Binder design against a 4-fold beta flower domain-containing protein

Target, a 4-fold beta flower domain-containing protein from Actinomycetes (possibly a single domain of it): MSSYLFDMSGEVIAFRRSWADPHVFDARGDWIGWFPWDDNNAVDPDGHYLGTVVDDRLVRRNDWYDRPCTAPPPEPDTARPTGRPPTPHNFPNSFAYDDAHLQHLT

Starting minibinder, 91 residues: SRMRRAARRLLEQVKKEGKHKKEVALIQKVLDSDGEMSIDELQDFLNSLEYFLAYGGPSRAIRELIEQALIEIITEIMRVKREEARRRRGQ

Backbone model:
Amino acid sequence: MSSYLFDMSGEVIAFRRSWADPHVFDARGDWIGWFPWDDNNAVDPDGHYLGTVVDDRLVRRNDWYDRPCTAPPPEPDTARPTGRPPTPHNFPNSFAYDDAHLQHLT
Amino acid sequence: SRMRRAARRLLEQVKKEGKHKKEVALIQKVLDSDGEMSIDELQDFLNSLEYFLAYGGPSRAIRELIEQALIEIITEIMRVKREEARRRRGQ
Repeated sequence: MSSYLFDMSGEVIAFRRSWADPHVFDARGDWIGWFPWDDNNAVDPDGHYLGTVVDDRLVRRNDWYDRPCTAPPPEPDTARPTGRPPTPHNFPNSFAYDDAHLQHLT
Repeated sequence: SRMRRAARRLLEQVKKEGKHKKEVALIQKVLDSDGEMSIDELQDFLNSLEYFLAYGGPSRAIRELIEQALIEIITEIMRVKREEARRRRGQ
């Protein structure tokens, strides 16, 4: 069952193939990122900050600073999301996070 | 609770550095409360830590512990909101 990731407004912008998937895919199923530090912070395949997973959201930390990143894993196959995205609840008022800028989603 | 564990780790580091007495008192007050926090109380705590992050001049170590706490507070707010929505539909 896919684990859907939403922007701050609750629109689906990405998914993981499961809740523990080390890879992030866009809505078309193309690989867009992974988690190099065994935490909630994701980078794109080039090692640039993609965003931070907070509950069911993929959002951008305003206080992010660049960190050393290991080489990316082998690119996974294009994935297809399964199941239906759940209805997310509103993200609380916050000024520490902004929407992730996933250029390929519009 | 994951939020309380993150807040405890934050408190310990802030106390260790000895610079942020107001923030120590704020975090300690949350941890001394035994009850489940309301959404309003969680939001107040979230705003207070965001203010600490933005204006309190925390060290890098404290910044990362604030971030961990923010994640857990937001997650708890969203959990409580989901639970409230479920109860309203079940009535």

The site consists mostly of target loops, including H89 to Y97 and a patch bearing R61, D63, Y65 and R67, alongside strand residues such as V54. The binder faces it with helices 3 and 4. Below, target residues are labelled as such, and all others belong to the binder.

Every structure and binding change here is a computational prediction, not an observation. Each variant is built on and compared with the baseline, the best design so far.

Variant 1. In helix 4, E67 forms a salt bridge with target R61 and a hydrogen bond with target Y97, but lies near the like-charged target D63. How does E67Q look for binding?

Result: Poor; predicted binding deteriorates. The binder adopts a different pose, with Q67 against target F91. Removing the charge may upset the balance of interactions in this design.

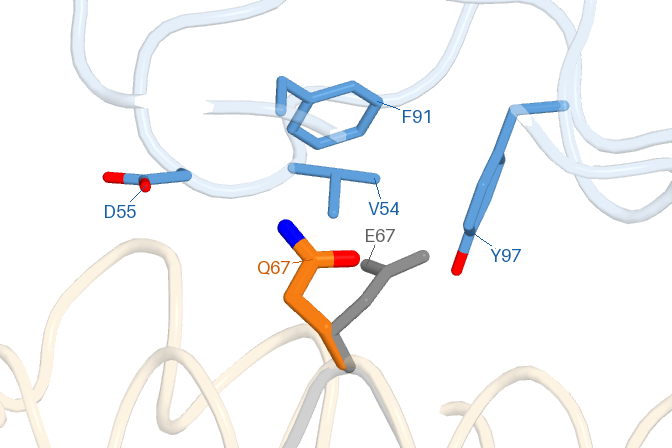
E67Q near target V54, D55, F91 and Y97, with the old binder overlaid on the new pose (old side chain gray, new orange, target residues blue). Only one of the repeated predictions is pictured each time, with dashes for its possible hydrogen bonds; the text follows the consensus of the predictions, so the two can differ.

Variant 2. R60, in helix 4, rests against target Y65. What verdict would you give R60Q?

Result: Very unfavourable; predicted binding drops sharply, and the binder cannot be placed reliably. Glutamine may cover the aromatic ring less well than arginine does.

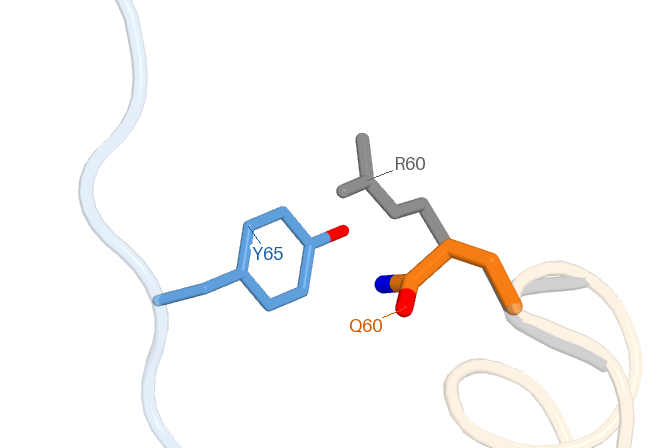
R60Q beside target Y65, overlaid on the baseline pose.

Variant 3. In helix 3, E50 hydrogen-bonds to target S94 and the backbone of target F95 and A96, while L53 touches target D63. Should you expect E50H+L53F to boost binding?

Result: No, expect a steep decline. No dependable pose emerges. Histidine probably cannot reproduce the carboxylate's hydrogen bonds, though the bulkier F53 could also contribute.

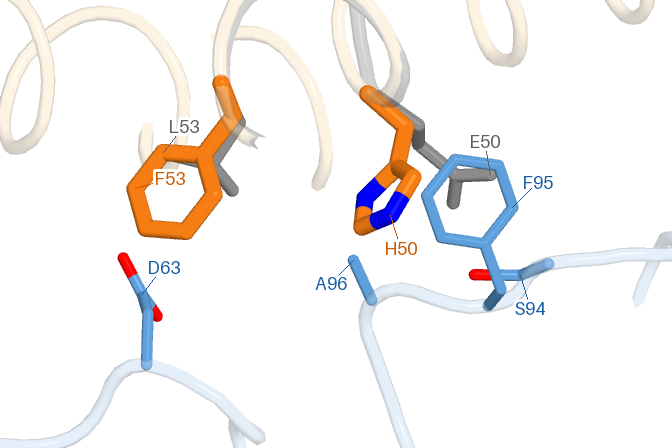
E50H+L53F near target D63, S94, F95 and A96, overlaid on the baseline pose.

Variant 4. E50L+L53K replaces the same partners of target S94 to A96 and target D63. Which is predicted to bind more tightly, variant or baseline?

Result: The baseline, by far. The variant's placement is uncertain. Leucine's side chain cannot hydrogen-bond to the loop, a plausible cause that cannot be separated from L53K.

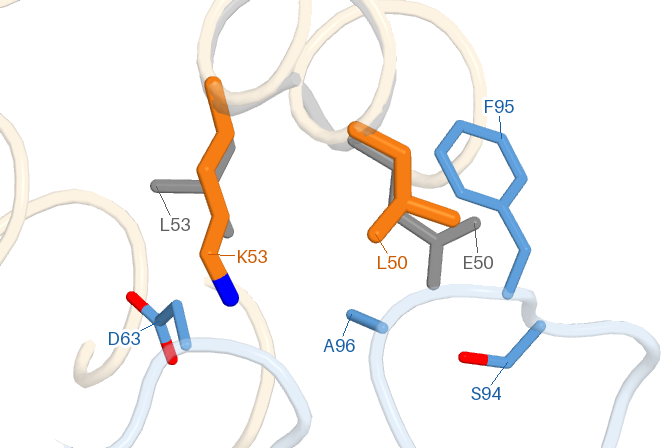
E50L+L53K near target D63, S94, F95 and A96, overlaid on the baseline pose.

Variant 5. A25, in helix 2, makes no consistent contact with the target. How does A25D look for binding?

Result: Very poor; modelled binding deteriorates greatly, with no clear docking position. Target contacts do not explain this. Aspartate suits helices less well than alanine and may disturb the binder's fold.

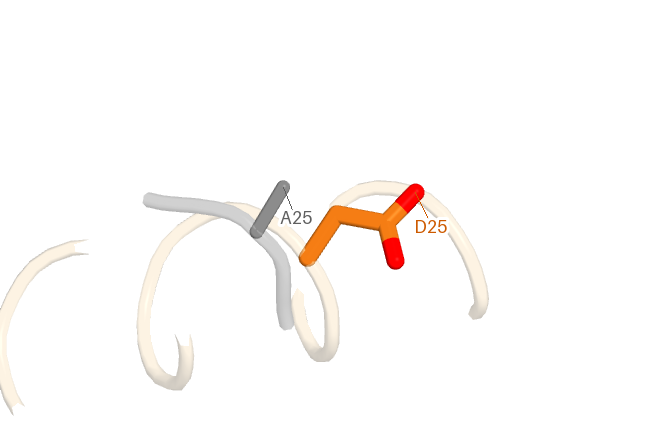
A25D, with no target residue close enough to be drawn.

Variant 6. R60K keeps a positive charge where arginine lies against target Y65. What is your verdict?

Result: Strongly unfavourable; predicted binding goes far down, and the pose is unresolved. Charge alone seems insufficient, so the side chain's shape against the ring may matter.

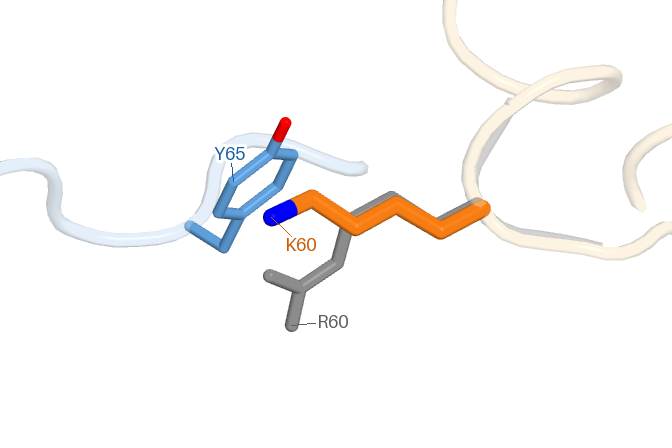
R60K beside target Y65, overlaid on the baseline pose.

Variant 7. E67W puts a large aromatic group in place of the glutamate that bonds to target R61 and Y97. Should you expect a boost?

Result: No, expect about the same binding. In a different pose, W67 lies against target V54, F91, P92 and Y97. Nonpolar contact may offset the lost polar bonds. The starting design remains the baseline.

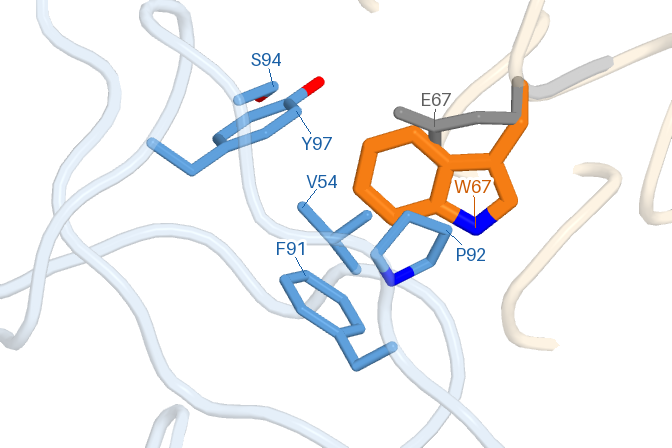
E67W near target V54, F91, P92 and Y97, with the old binder overlaid on the new pose.

Variant 8. Y51, in helix 3, only grazes target F95. Compare Y51E with the baseline: which is predicted to bind more tightly?

Result: The Y51E variant, which becomes the baseline. E51 also just grazes target F95, so direct contacts do not account for the gain.

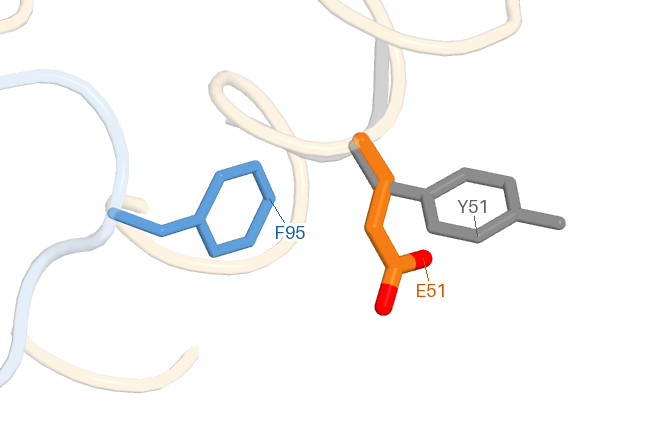
Y51E beside target F95.

Variant 9. R60 contacts target Y65, and E67 bonds to target R61 and Y97. How does R60L+E67Q look?

Result: Poor; computed binding weakens. L60 still meets target Y65, and Q67 hydrogen-bonds to target D63 and Y97. The salt bridge at 67 disappears, as does E50's bond to the target A96 backbone. These losses may contribute, but neither edit is isolated on this baseline.

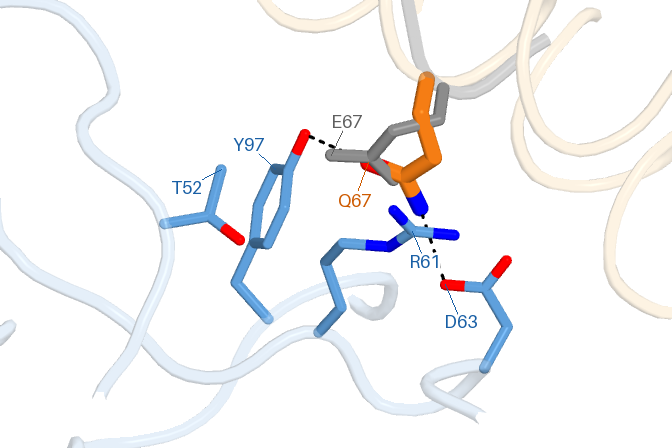
E67Q near target T52, R61, D63 and Y97.

Variant 10. M78, in helix 4, nestles among target D55, H89, N90 and P92. What verdict would you give M78F?

Result: Very unfavourable; predicted binding falls steeply, leaving no trustworthy pose. A rigid ring may not fit where flexible methionine does.

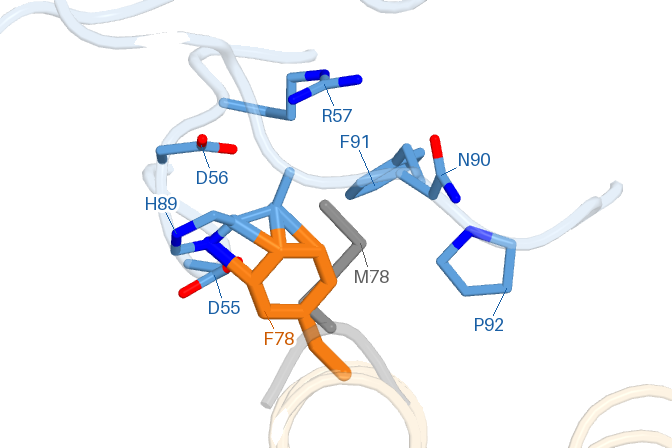
M78F among target residues including D55, H89, N90 and P92.

Variant 11. In helix 4, E64 forms salt bridges with target R61 and R67 and hydrogen-bonds to target Y65. I74 sits against target V54, F91, P92 and Y97. Should you expect E64L+I74V to boost binding?

Result: No, expect a large decline. L64 merely brushes target Y65 and R67, and both V74 and E67 lose touch with target Y97. Lost charge pairing and reduced packing could each be responsible.

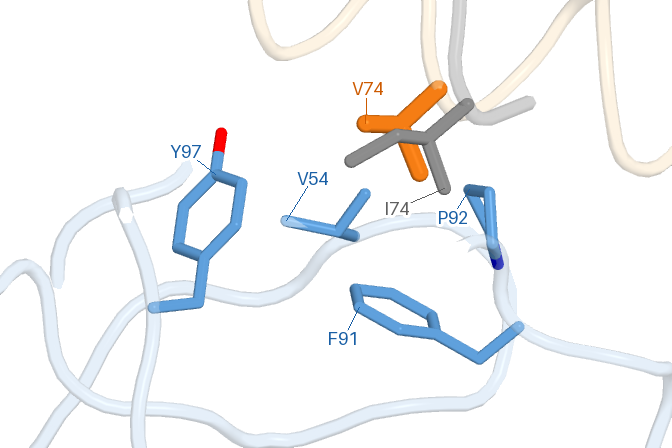
I74V near target V54, F91, P92 and Y97.

Variant 12. E64 bonds to target R61, Y65 and R67, while K81, further along helix 4, hydrogen-bonds to the target N90 backbone. Which is predicted to bind more tightly, E64D+K81L or the baseline?

Result: The baseline, by a wide margin. The variant has no settled placement. Aspartate may be too short to reach E64's partners, and leucine cannot make K81's hydrogen bond; either could matter.

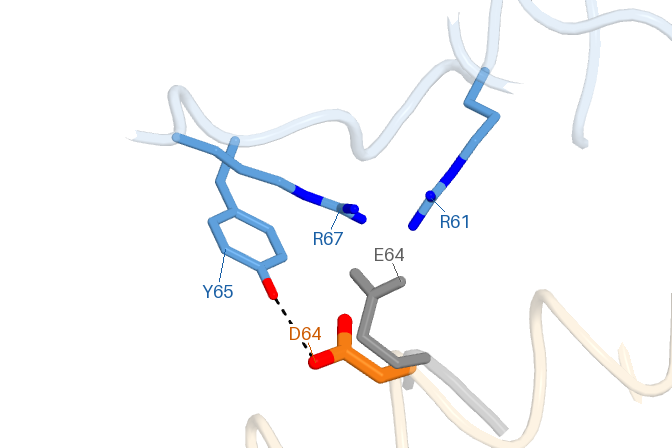
E64D near target R61, Y65 and R67.

Variant 13. E50 bonds to target S94 through A96, and K81 to the target N90 backbone. How does E50V+K81H look?

Result: Very poor; predicted binding deteriorates sharply, without a reliable pose. Every variant replacing E50 fares badly, suggesting that its hydrogen bonds matter, although each carries a second edit.

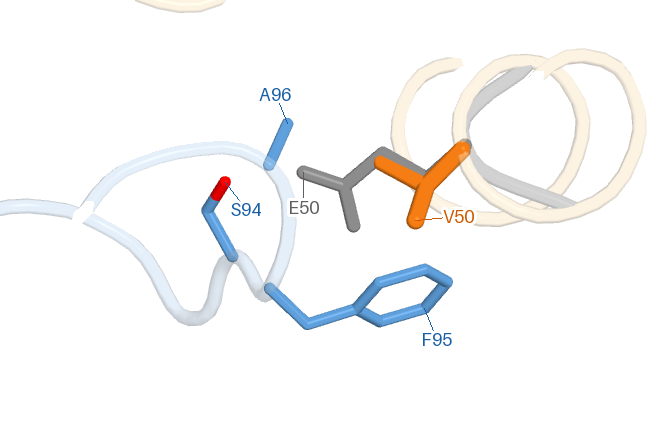
E50V near target S94, F95 and A96, overlaid on the baseline pose.

Variant 14. In the current baseline, L46 of helix 3 lightly touches target P92 and N93. What is your verdict on L46E?

Result: Strongly unfavourable; modelled binding goes far down, and the docking is uncertain. Such light contacts explain little, though a charge may be costly in a partly sheltered position.

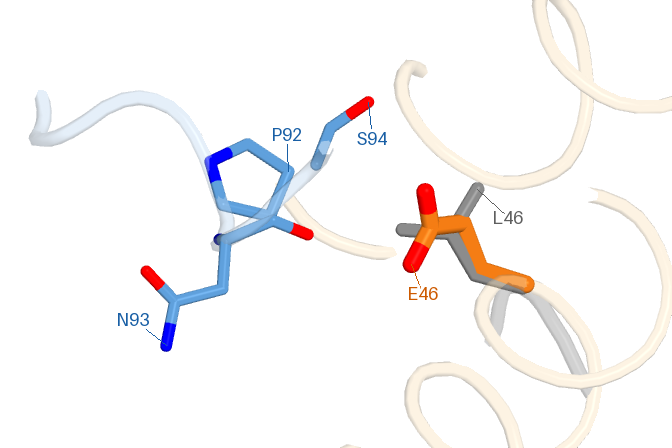
L46E near target P92, N93 and S94, overlaid on the baseline pose.

Variant 15. K81Q substitutes a neutral amide for the lysine that bonds to the target N90 backbone. Should you expect it to boost binding?

Result: Yes, a boost is predicted, and K81Q joins Y51E in the baseline. Q81 keeps the hydrogen bond and adds contact with target H89, while I71 loses contact with target N40. The added packing may explain the gain.

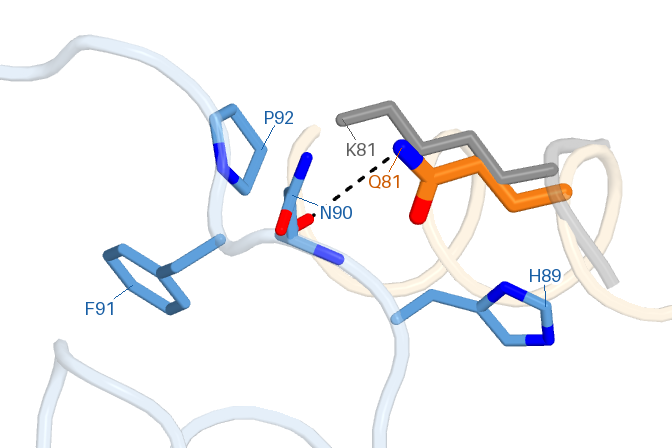
K81Q near target H89, N90, F91 and P92.

Variant 16. R63, in helix 4, skims target D63. E67 lies near that same aspartate and bonds to target R61 and Y97. Which is predicted to bind more tightly, R63V+E67N or the baseline?

Result: The variant, and both edits carry forward. V63 skims target R61 and D63. N67 gives up the salt bridge but still touches target R61 and hydrogen-bonds to target Y97. I71 regains target N40, while Q81 loses its backbone bond. Less repulsion from target D63 may help, but the E67Q variants suggest that neutrality alone is insufficient, and neither edit can take sole credit.

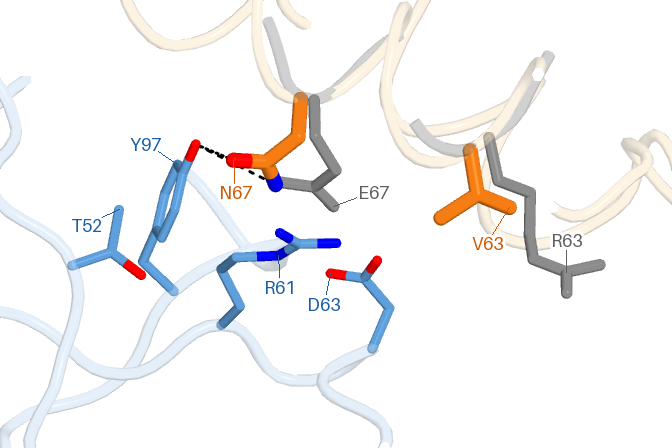
R63V+E67N near target T52, R61, D63 and Y97.

Variant 17. E51 has only glancing contact with target F95, as does V63 with target R61 and D63. How does E51N+V63R look?

Result: Poor; predicted binding declines. N51 still grazes target F95, and R63 grazes target D63, so the contacts offer little explanation. Both edits make the binder more positive, which might play a part.

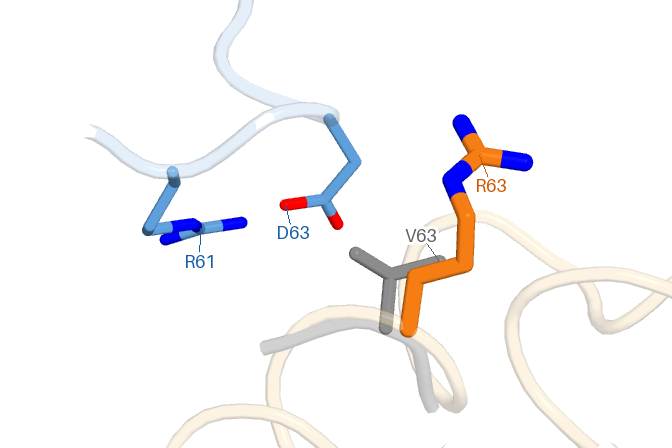
V63R near target R61 and D63.

Variant 18. M78 now rests against target D55 and H89. What verdict would you give M78Q?

Result: Very unfavourable; computed binding drops greatly. Q78 touches target D55 and hydrogen-bonds to the target N90 backbone. However, target Y97 loses its bond to N67 and its packing with L70, and Q81 no longer rests on target H89. Together with M78F, this suggests that the position needs both flexibility and nonpolar character.

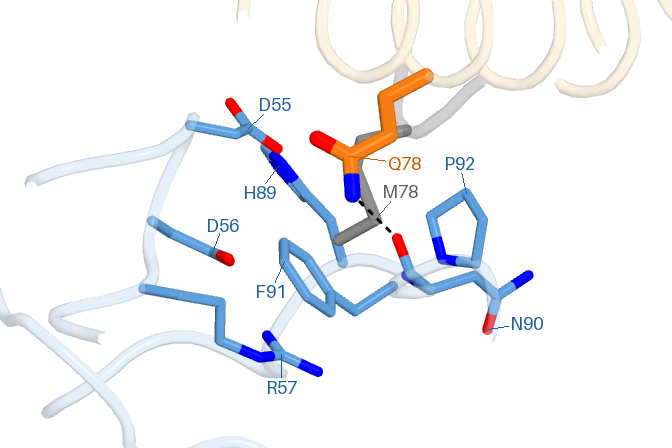
M78Q among target residues including D55, H89 and N90.

Variant 19. A54, in helix 3, sits against target F95, while N67 touches target R61 and bonds to target Y97. Should you expect A54V+N67F to boost binding?

Result: No, expect a severe decline. No convincing pose is found. Valine may crowd target F95, and phenylalanine cannot keep the hydrogen bond, but their separate effects are unknown.

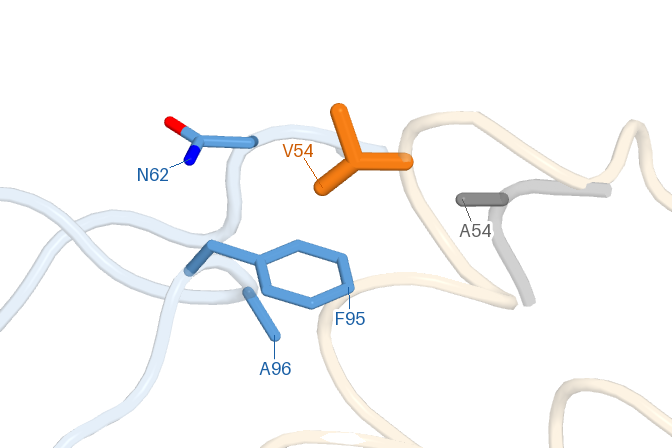
A54V near target N62, F95 and A96, overlaid on the baseline pose.

The best design overall is variant 16, carrying Y51E+R63V+E67N+K81Q. Its predicted binding is far better than the starting design's, and its interface is modelled with confidence.

Final sequence: SRMRRAARRLLEQVKKEGKHKKEVALIQKVLDSDGEMSIDELQDFLNSLEEFLAYGGPSRAIVELINQALIEIITEIMRVQREEARRRRGQ

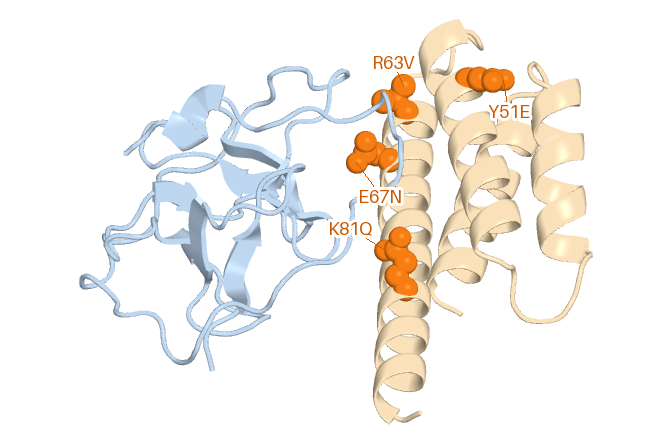
The whole final complex, with the target pale blue, the binder pale orange and side chains that differ from the start as orange spheres.

For this target, the predictions favour a nonpolar centre flanked by well-placed polar groups. I74 covers target V54, F91, P92 and Y97, with L70, I71 and I77 packing nearby and flexible M78 against target D55 and H89. Glutamates appear to anchor the flanks, E50 at target S94 to A96 and E64 at target R61, Y65 and R67, although both are changed only in paired edits. Arginine is the preferred residue at 60, against target Y65. Q43 bonds to the target N93 backbone and R82 pairs with target D55 and D56, but no variant tests either.

The predictions also favour glutamate at 51, glutamine at 81, and asparagine at 67 together with valine at 63. They argue against acidic residues at 25 or 46, glutamine or lysine at 60, glutamine at 67, phenylalanine or glutamine at 78, and edit pairs that remove E50 or E64.